# Shaping a minibinder for an XRE-family regulator

A proline stands at the start of a helix, right beside a phenylalanine in a loop. With no backbone NH to donate, it offers a partner mainly the nonpolar face of its ring. It belongs to our target, a Methylobacterium transcriptional regulator with an XRE-family helix-turn-helix domain.

The target sequence, possibly just one domain of the protein: MPERSELPESQESIGRRLRETREAFNLSPREFYEVVGFSKTQLENYEAGRRLMKPAMAVLVINAFPAAKLDFNWLYHGDLAGTSHDFATRIIARRRSERAA

The starting binder, a 71-residue minibinder: MTWEELVELALRDPEAAERVLMRVVDKTKIPERIRRLIRRGFKRARRMSEEEIREMVGHFRRVVEANRPPQ

Folding the sequences together gives this model.
């Protein structure tokens, strides 16, 4: 039996961080999937946690925003340490704003 | 040139607007796929309304800002 419900929540958590990434750049869903090279349906499914974003797809996100220094640690584990200071600051600020709302 | 001036230029001369924006893009690490997306947008600009052009230019501004080198 699964030791914990990490698999569905992990996809949800990855989807949430993908949404946070998009919002940190002030991009709408359409603007984001066009730039990254996802279809509309792919982005919708990833952000909702309905599908796991495979590493090959994560590379498209990483490559679209090289200045942010996005990496697998951020996307799959939520670790900001390898990302640019500017990107990490945007994520932290937006998370703080969402909690205050 | 401001982003509002780029919108105005795109309305009357989208090829010139493309050239102006691409000079900005060339100072960034924006990858070729996205450069092609930008070029395709300006090639279609004559078929766009003013509101669509404002939306497109705003999109490209945000992409440029997302890829601005650290200061």
């Amino acid at each position: 039996m699964p030791e914990r419900s990490e698999l569905p929540e992990s996809q949800e958590s990855i989807g949430r961080r993908l949404r946070e990434t998009r919002e940190a750049f002030n991009l709408s869903p359409r603007e984001f999937y066009e730039v990254v090279g996802f279809s509309k349906t792919q982005l919708e499914n990833y952000e909702a946690g309905r599908r796991l974003m495979k590493p090959a797809m994560a590379v498209l996100v990483i490559n679209a925003f090289p200045a942010a220094k996005l990496d697998f640690n951020w996307l799959y584990h939520g670790d900001l340490a390898g990302t640019s200071h500017d990107f990490a600051t945007r994520i932290i600020a937006r998370r703080r704003s969402e909690r205050a709302a | 040139m401001t982003w509002e001036e780029l919108v105005e230029l795109a309305l009357r001369d989208p090829e010139a607007a493309e050239r102006v924006l691409m000079r900005v893009v060339d100072k960034t690490k924006i990858p070729e796929r996205i450069r092609r997306l930008i070029r395709r947008g300006f090639k279609r600009a004559r078929r766009m309304s003013e509101e669509e052009i404002r939306e497109m230019v705003g999109h490209f501004r945000r992409v440029v800002e997302a890829n601005r080198p650290p200061q």

All the structures and outcomes here are computed, not measured.

That proline is target P66, and the binder meets it with loop residues K29 and P31. The binder's third helix lies against target E34, V35 and A64, while its fourth runs past target F25, N26, E31 and F65. Every swap is made in the binder, and each round is compared with the baseline, the best design so far.

## Around target E31 and V35

Round 1. Can we assess whether K29Y with H59F damages binding to the target?

Result: It doesn't; predicted binding is about the same. In the binder's loop, tyrosine keeps lysine's contact with target P66 and adds A67. In the fourth helix, phenylalanine gives up histidine's hydrogen bond to the target E31 backbone, but still rests on E31 and V35 and reaches L27. Extra contacts need not bring a gain, and neither swap is kept.

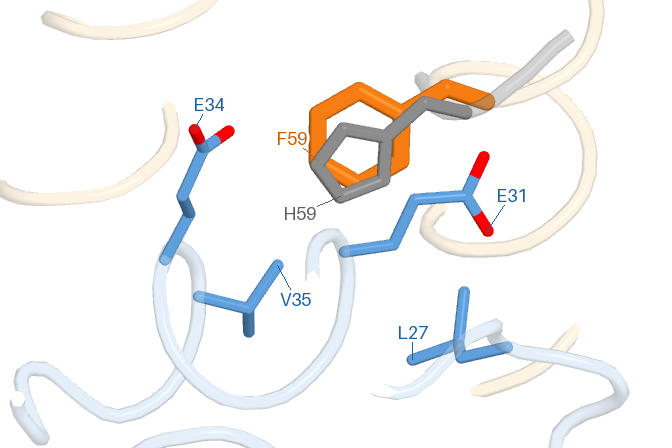
H59F beside target L27, E31, E34 and V35, with the old side chain gray, the new one orange and target residues blue. Only one of the repeated predictions is pictured each time, with dashes for its possible hydrogen bonds; the text follows the consensus of the predictions, so the two can differ.

Round 2. Is binding diminished in the I34A, H59F variant?

Result: No; it is predicted to be enhanced. Binder I34, in the third helix, lay on target V35 and A64, whereas alanine makes no steady contact. Binder F59 trades the hydrogen bond for packing on target L27 and E31. Meanwhile, binder P31 gains target A64 and binder R33 gains target G37. Removing bulk may let the neighbors settle closer, though neither swap is tested alone. Both enter the baseline.

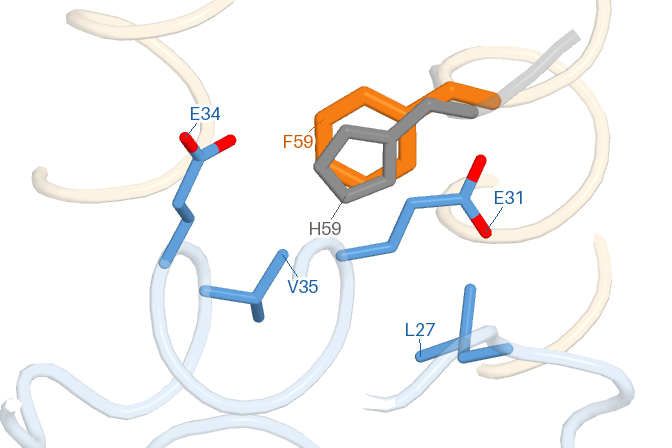
H59F with target L27, E31, E34 and V35.

Round 3. Suppose we claim that R33K with R68Q would impair recognition of the target. True?

Result: True, predicted recognition is impaired. Binder R33, in the third helix, hydrogen-bonds to the target E34 backbone and touches G37. Lysine lies along target V35, V36 and G37 without that bond. In the binder's tail, glutamine removes a positive charge near target R90, which ought to help, so the lost bond is the likelier culprit. We keep the baseline.

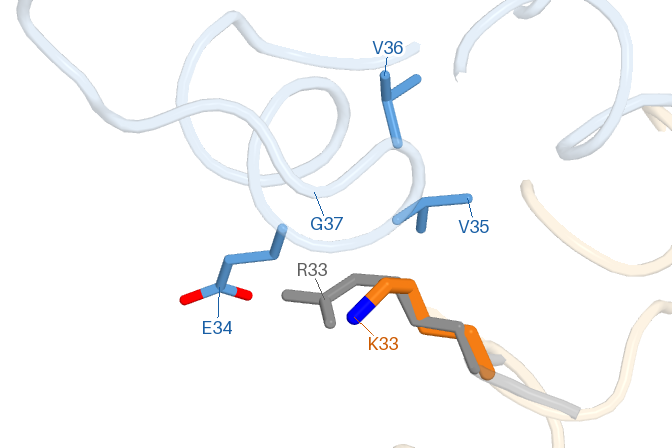
R33K with target E34, V35, V36 and G37.

Round 4. Would L37F hurt the binder's grip on the target?

Result: Yes, the predicted grip is far weaker. Binder L37 rests on target E34 and V35 from the third helix, and with phenylalanine no reliable complex emerges. Both side chains are hydrophobic, so the trouble is probably shape: a broad, rigid ring may not fit where leucine does. Leucine stays.

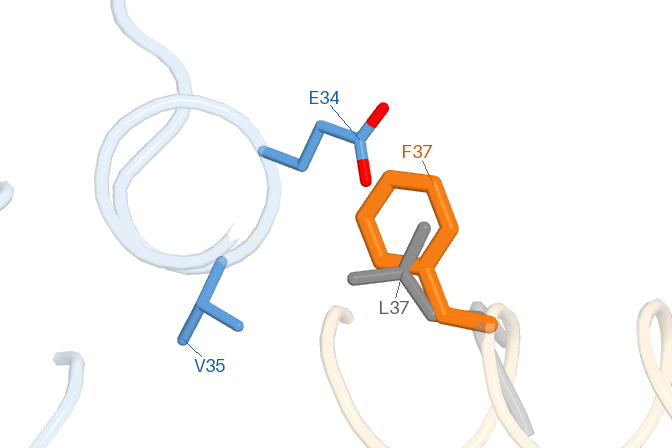
L37F next to target E34 and V35.

## The binder's loop and its flanking helices

Round 5. How should we assess P31Y, F59H and N67F together: do they damage binding?

Result: They do; predicted binding suffers badly. In the baseline, binder P31 sits on target A64 and P66, binder F59 on target L27 and E31, and binder N67 only grazes target A64 through A67. The variant has no dependable placement. Histidine served at 59 in the starting design, so suspicion leans toward the two new aromatic rings. All three swaps are dropped.

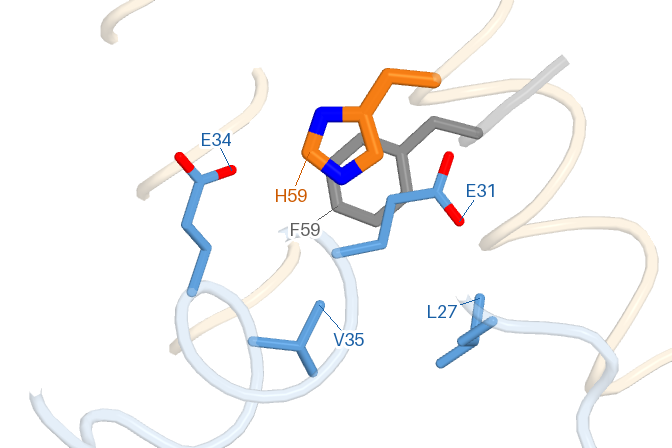
F59H near target L27, E31, E34 and V35.

Round 6. Is binding diminished in the R33I, L37I, F59P variant?

Result: Yes, greatly diminished in the prediction, and the variant is set aside. No convincing complex forms. Isoleucine at 33 cannot make arginine's bond to target E34, and at 37 it moves the branch point of a side chain that meets target V35. Proline removes the ring lying on target L27 and may disrupt the fourth helix. Any of these could be responsible.

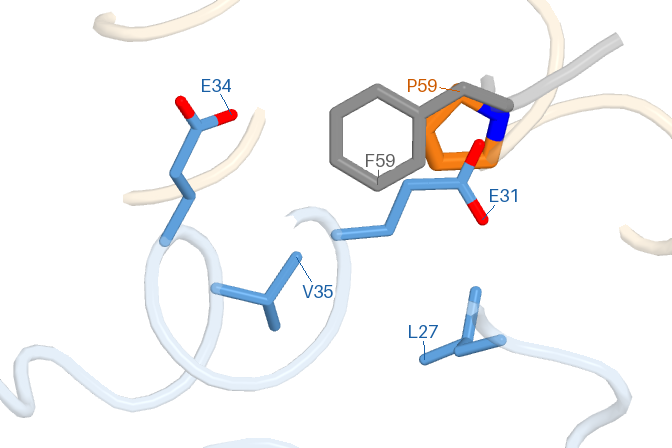
F59P, laid onto the earlier design's pose, with target L27, E31, E34 and V35.

Round 7. Here is a statement: P31T, L37A and E65N would impair recognition. True?

Result: True, predicted recognition is severely impaired, so the baseline stands. The model cannot place this binder with confidence. Threonine removes the loop proline that covers target A64 and P66, and alanine shortens the reach toward target E34 and V35. Binder E65, in the fourth helix, had a backbone hydrogen bond with target R90, and asparagine also removes its negative charge. We cannot separate these effects.

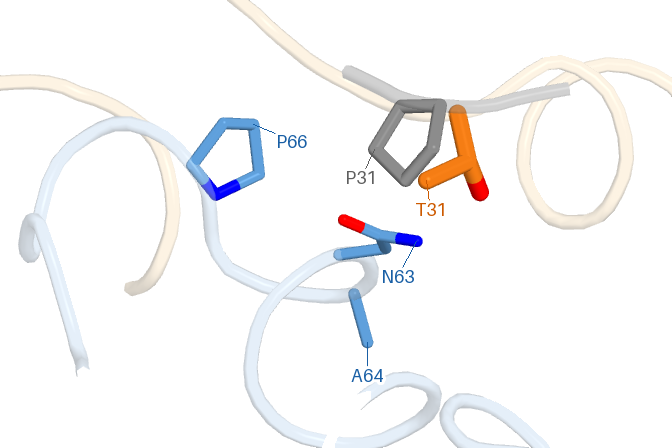
P31T with target N63, A64 and P66.

## Facing target F65 and P66

Round 8. Would A66L with N67K hurt the binder's grip?

Result: Yes, the modelled grip weakens drastically. Near the end of the fourth helix, binder A66 tucks against target F25 and F65, while binder N67 brushes target A64 through A67. With both enlarged, the binding pose becomes uncertain. Leucine may crowd the rings, or lysine may bring length and charge to a spot that accepts neither. Both are discarded.

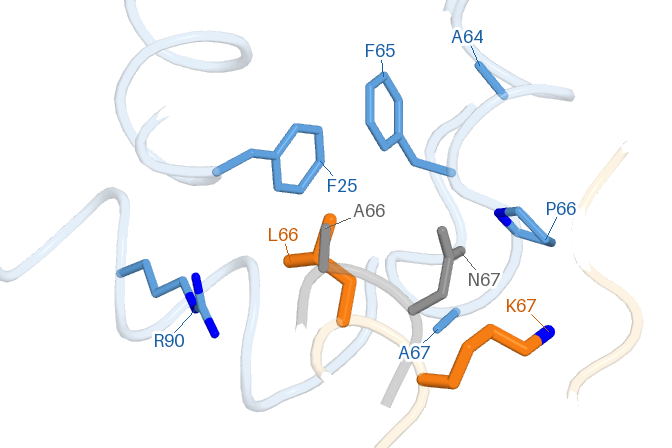
A66L and N67K among target F25, A64, F65, P66, A67 and R90.

Round 9. Can we assess whether N67I alone damages binding?

Result: It does; predicted binding falls steeply, and asparagine stays. Binder N67 only skims target A64 through A67, yet isoleucine leaves no trustworthy pose. Such light contacts don't explain the loss. Perhaps asparagine suits the backbone shape where the helix ends, and a branched, nonpolar residue does not.

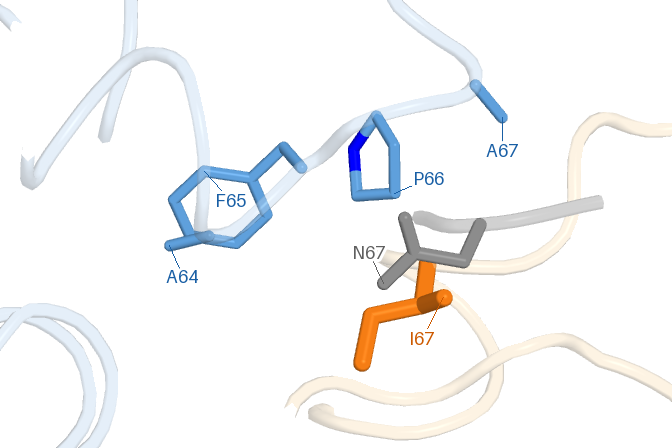
N67I near target A64, F65, P66 and A67.

Round 10. Is binding diminished in the K29Y, V57L, A66V variant?

Result: No; the prediction is that it improves. Binder K29 scarcely reached target P66, whereas tyrosine lies against P66 and A67, and aromatic rings often pair well with proline. Valine at 66 keeps alanine's partners, target F25 and F65, and offers them more nonpolar surface. Binder position 57, in the fourth helix, has no steady target contact either way. The credit belongs to the set, and all three join the baseline.

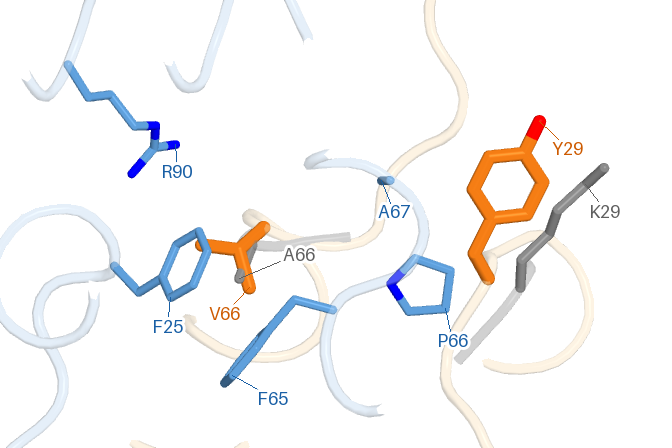
A66V and K29Y with target F25, F65, P66, A67 and R90.

## Polar side chains along the interface

Round 11. Consider the claim that R33W with R62G would impair recognition. True?

Result: True, and the predicted loss is large. Binder R62, in the fourth helix, packs against target N26, hydrogen-bonds to its backbone and forms a salt bridge with target E31. Glycine can do none of this, and tryptophan displaces the arginine that bonds to target E34. No credible complex remains, though we cannot say which swap costs more. Both arginines stay.

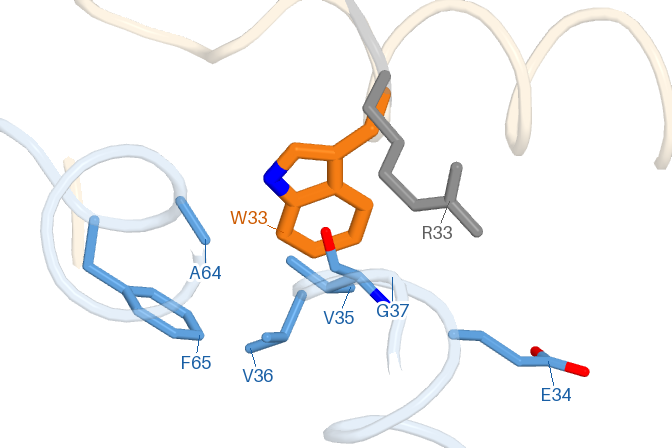
R33W, laid onto the earlier design's pose, with target E34, V35, V36, G37, A64 and F65.

Round 12. Would N67I hurt the grip now that its neighbor is binder V66?

Result: Yes, predicted binding is again far weaker. Asparagine still only brushes target A64 through A67, and isoleucine again gives no reliable placement, so it is rejected. The same outcome on two baselines suggests that this position matters more than its contacts reveal.

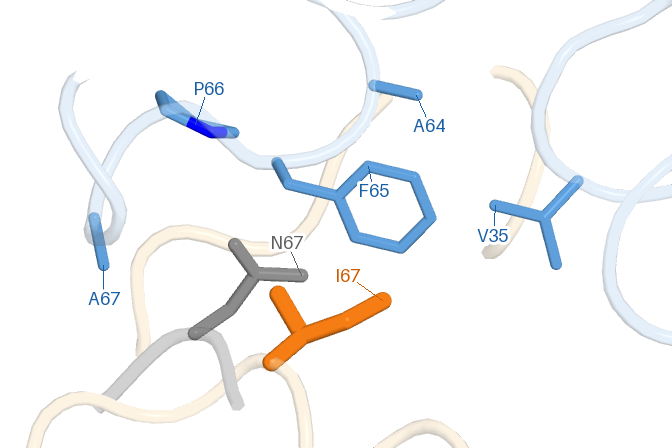
N67I with target V35, A64, F65, P66 and A67.

## Side chains on the target's nonpolar patches

Round 13. What is our assessment of L37F with F59Y: does the pair damage binding?

Result: It does; predicted binding suffers heavily, and neither swap is kept. Baseline L37 meets target E34 and V35, and baseline F59 covers target L27, E31 and V35, but the variant finds no settled pose. L37F had this effect alone on an earlier baseline, so we learn little about tyrosine.

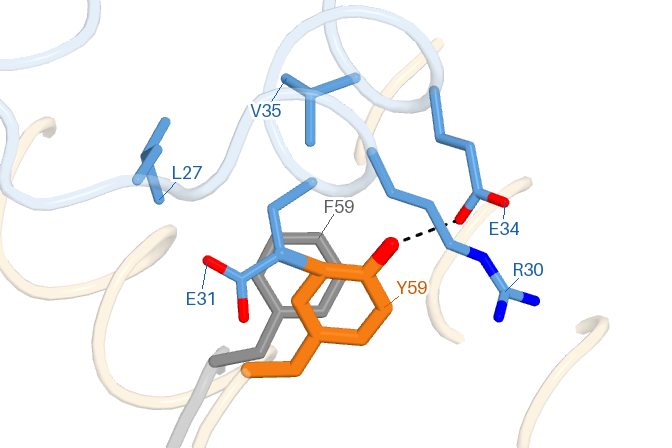
F59Y among target L27, R30, E31, E34 and V35.

Round 14. Is binding diminished in the V66F variant?

Result: Yes, sharply diminished in the model. Binder V66 touches both target F25 and F65. Phenylalanine keeps F25 but loses F65 and meets target R90 instead. The ring seems too large for this niche, which would also fit leucine's showing in round 8. Valine remains.

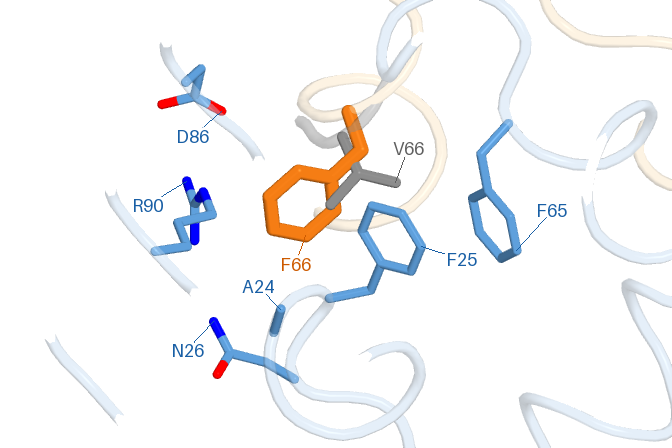
V66F with target A24, F25, N26, F65, D86 and R90.

Round 15. Someone states that F59W would impair recognition. True?

Result: True, recognition is predicted to be much poorer. Tryptophan still touches target E31 and V35, but exchanges L27 for E34. The larger ring apparently trades a hydrophobic partner for an acidic one that suits it less well. We keep phenylalanine.

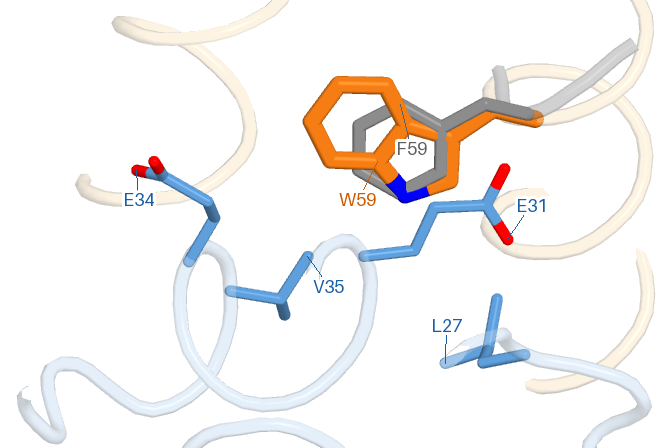
F59W beside target L27, E31, E34 and V35.

## The loop beside target P66

Round 16. Would Y29F with R68K hurt the binder's grip?

Result: No, predicted binding holds about steady. Phenylalanine covers target P66 and A67 just as tyrosine does, suggesting that the hydroxyl adds little. In the binder's tail, lysine keeps arginine's charge and its glancing touch on target A67. With no clear gain, the baseline is unchanged.

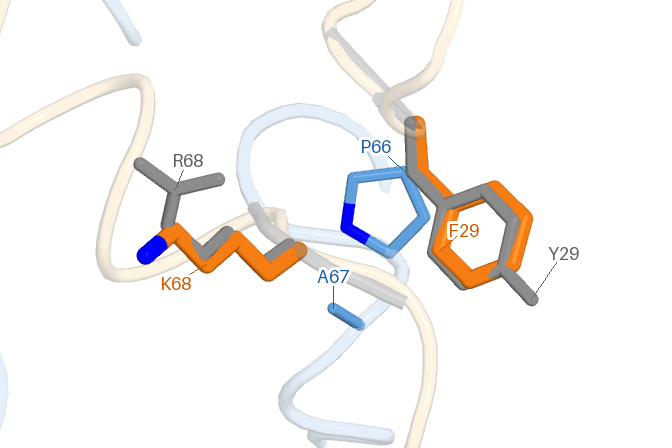
Y29F and R68K near target P66 and A67.

Round 17. Can we assess whether I30V damages binding?

Result: It doesn't; predicted binding improves, and valine enters the baseline. Neither side chain makes steady contact with the target, so contacts offer no explanation. Position 30 lies between binder Y29 and P31, and trimming it may help the loop present them to target P66.

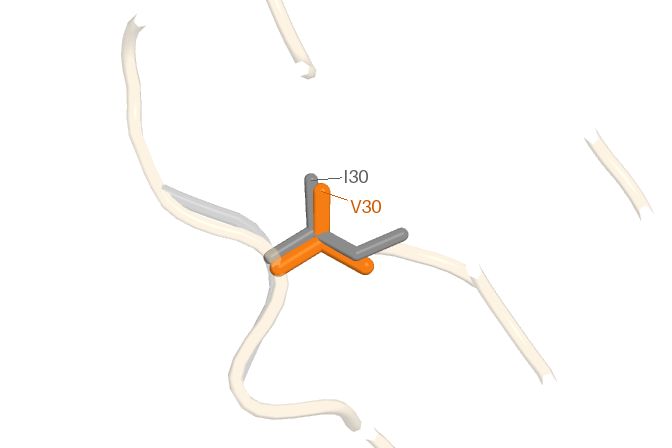
I30V, with no target residue close enough to be drawn.

Round 18. Is binding diminished in the Y29I, F59Y variant?

Result: Yes, the predicted loss is large, and neither swap is kept. Isoleucine still touches target P66 and A67, though without a flat ring. Tyrosine at 59 retains target L27 and E31 and hydrogen-bonds to the E31 backbone, but loses V35. Binder N67 also gains a bond to the target A67 backbone. The new bonds seemingly cannot make up for poorer packing, though either swap could be to blame.

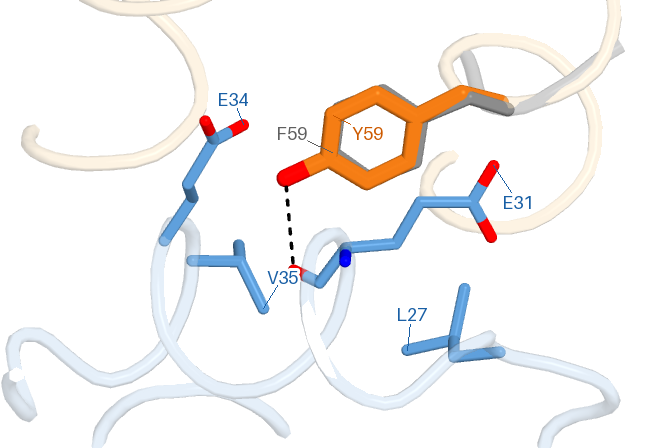
F59Y with target L27, E31, E34 and V35.

## What the target asks of a binder

The best design comes from round 17 and carries K29Y, I30V, I34A, V57L, H59F and A66V. Its modelled interface is confident, and its predicted binding is far better than at the start.

Its sequence: MTWEELVELALRDPEAAERVLMRVVDKTYVPERARRLIRRGFKRARRMSEEEIREMLGFFRRVVEVNRPPQ

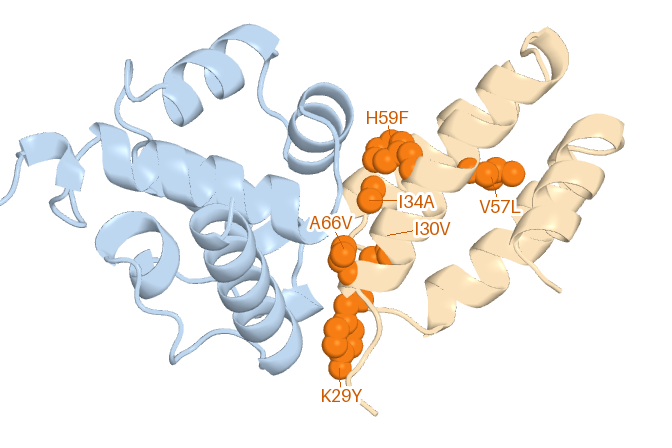
The final complex, with the target pale blue, the binder pale orange and side chains that differ from the start shown as orange spheres.

The predictions favor nonpolar side chains of closely matched size. These are binder L37 against target E34 and V35, binder F59 across target L27, E31 and V35, and a compact valine at binder 66 against target F25 and F65. Over target P66, they favor tyrosine or phenylalanine at binder 29, with binder P31 alongside reaching target A64.

Two arginines supply the polar contacts: binder R33 bonds to the backbone of target E34 and V35, and binder R62 engages target N26 and E31. The evidence for these, and for positions 29 and 31, comes from combined swaps.

Away from the main contacts, the predictions favor valine at binder 30, asparagine at 67 and, paired with F59, alanine at 34. They argue against phenylalanine at 37 or 66, tryptophan at 59 and isoleucine at 67, and less directly against tyrosine at 59. On this surface, the modelled binder does best with side chains that fit, and extra bulk is often costly.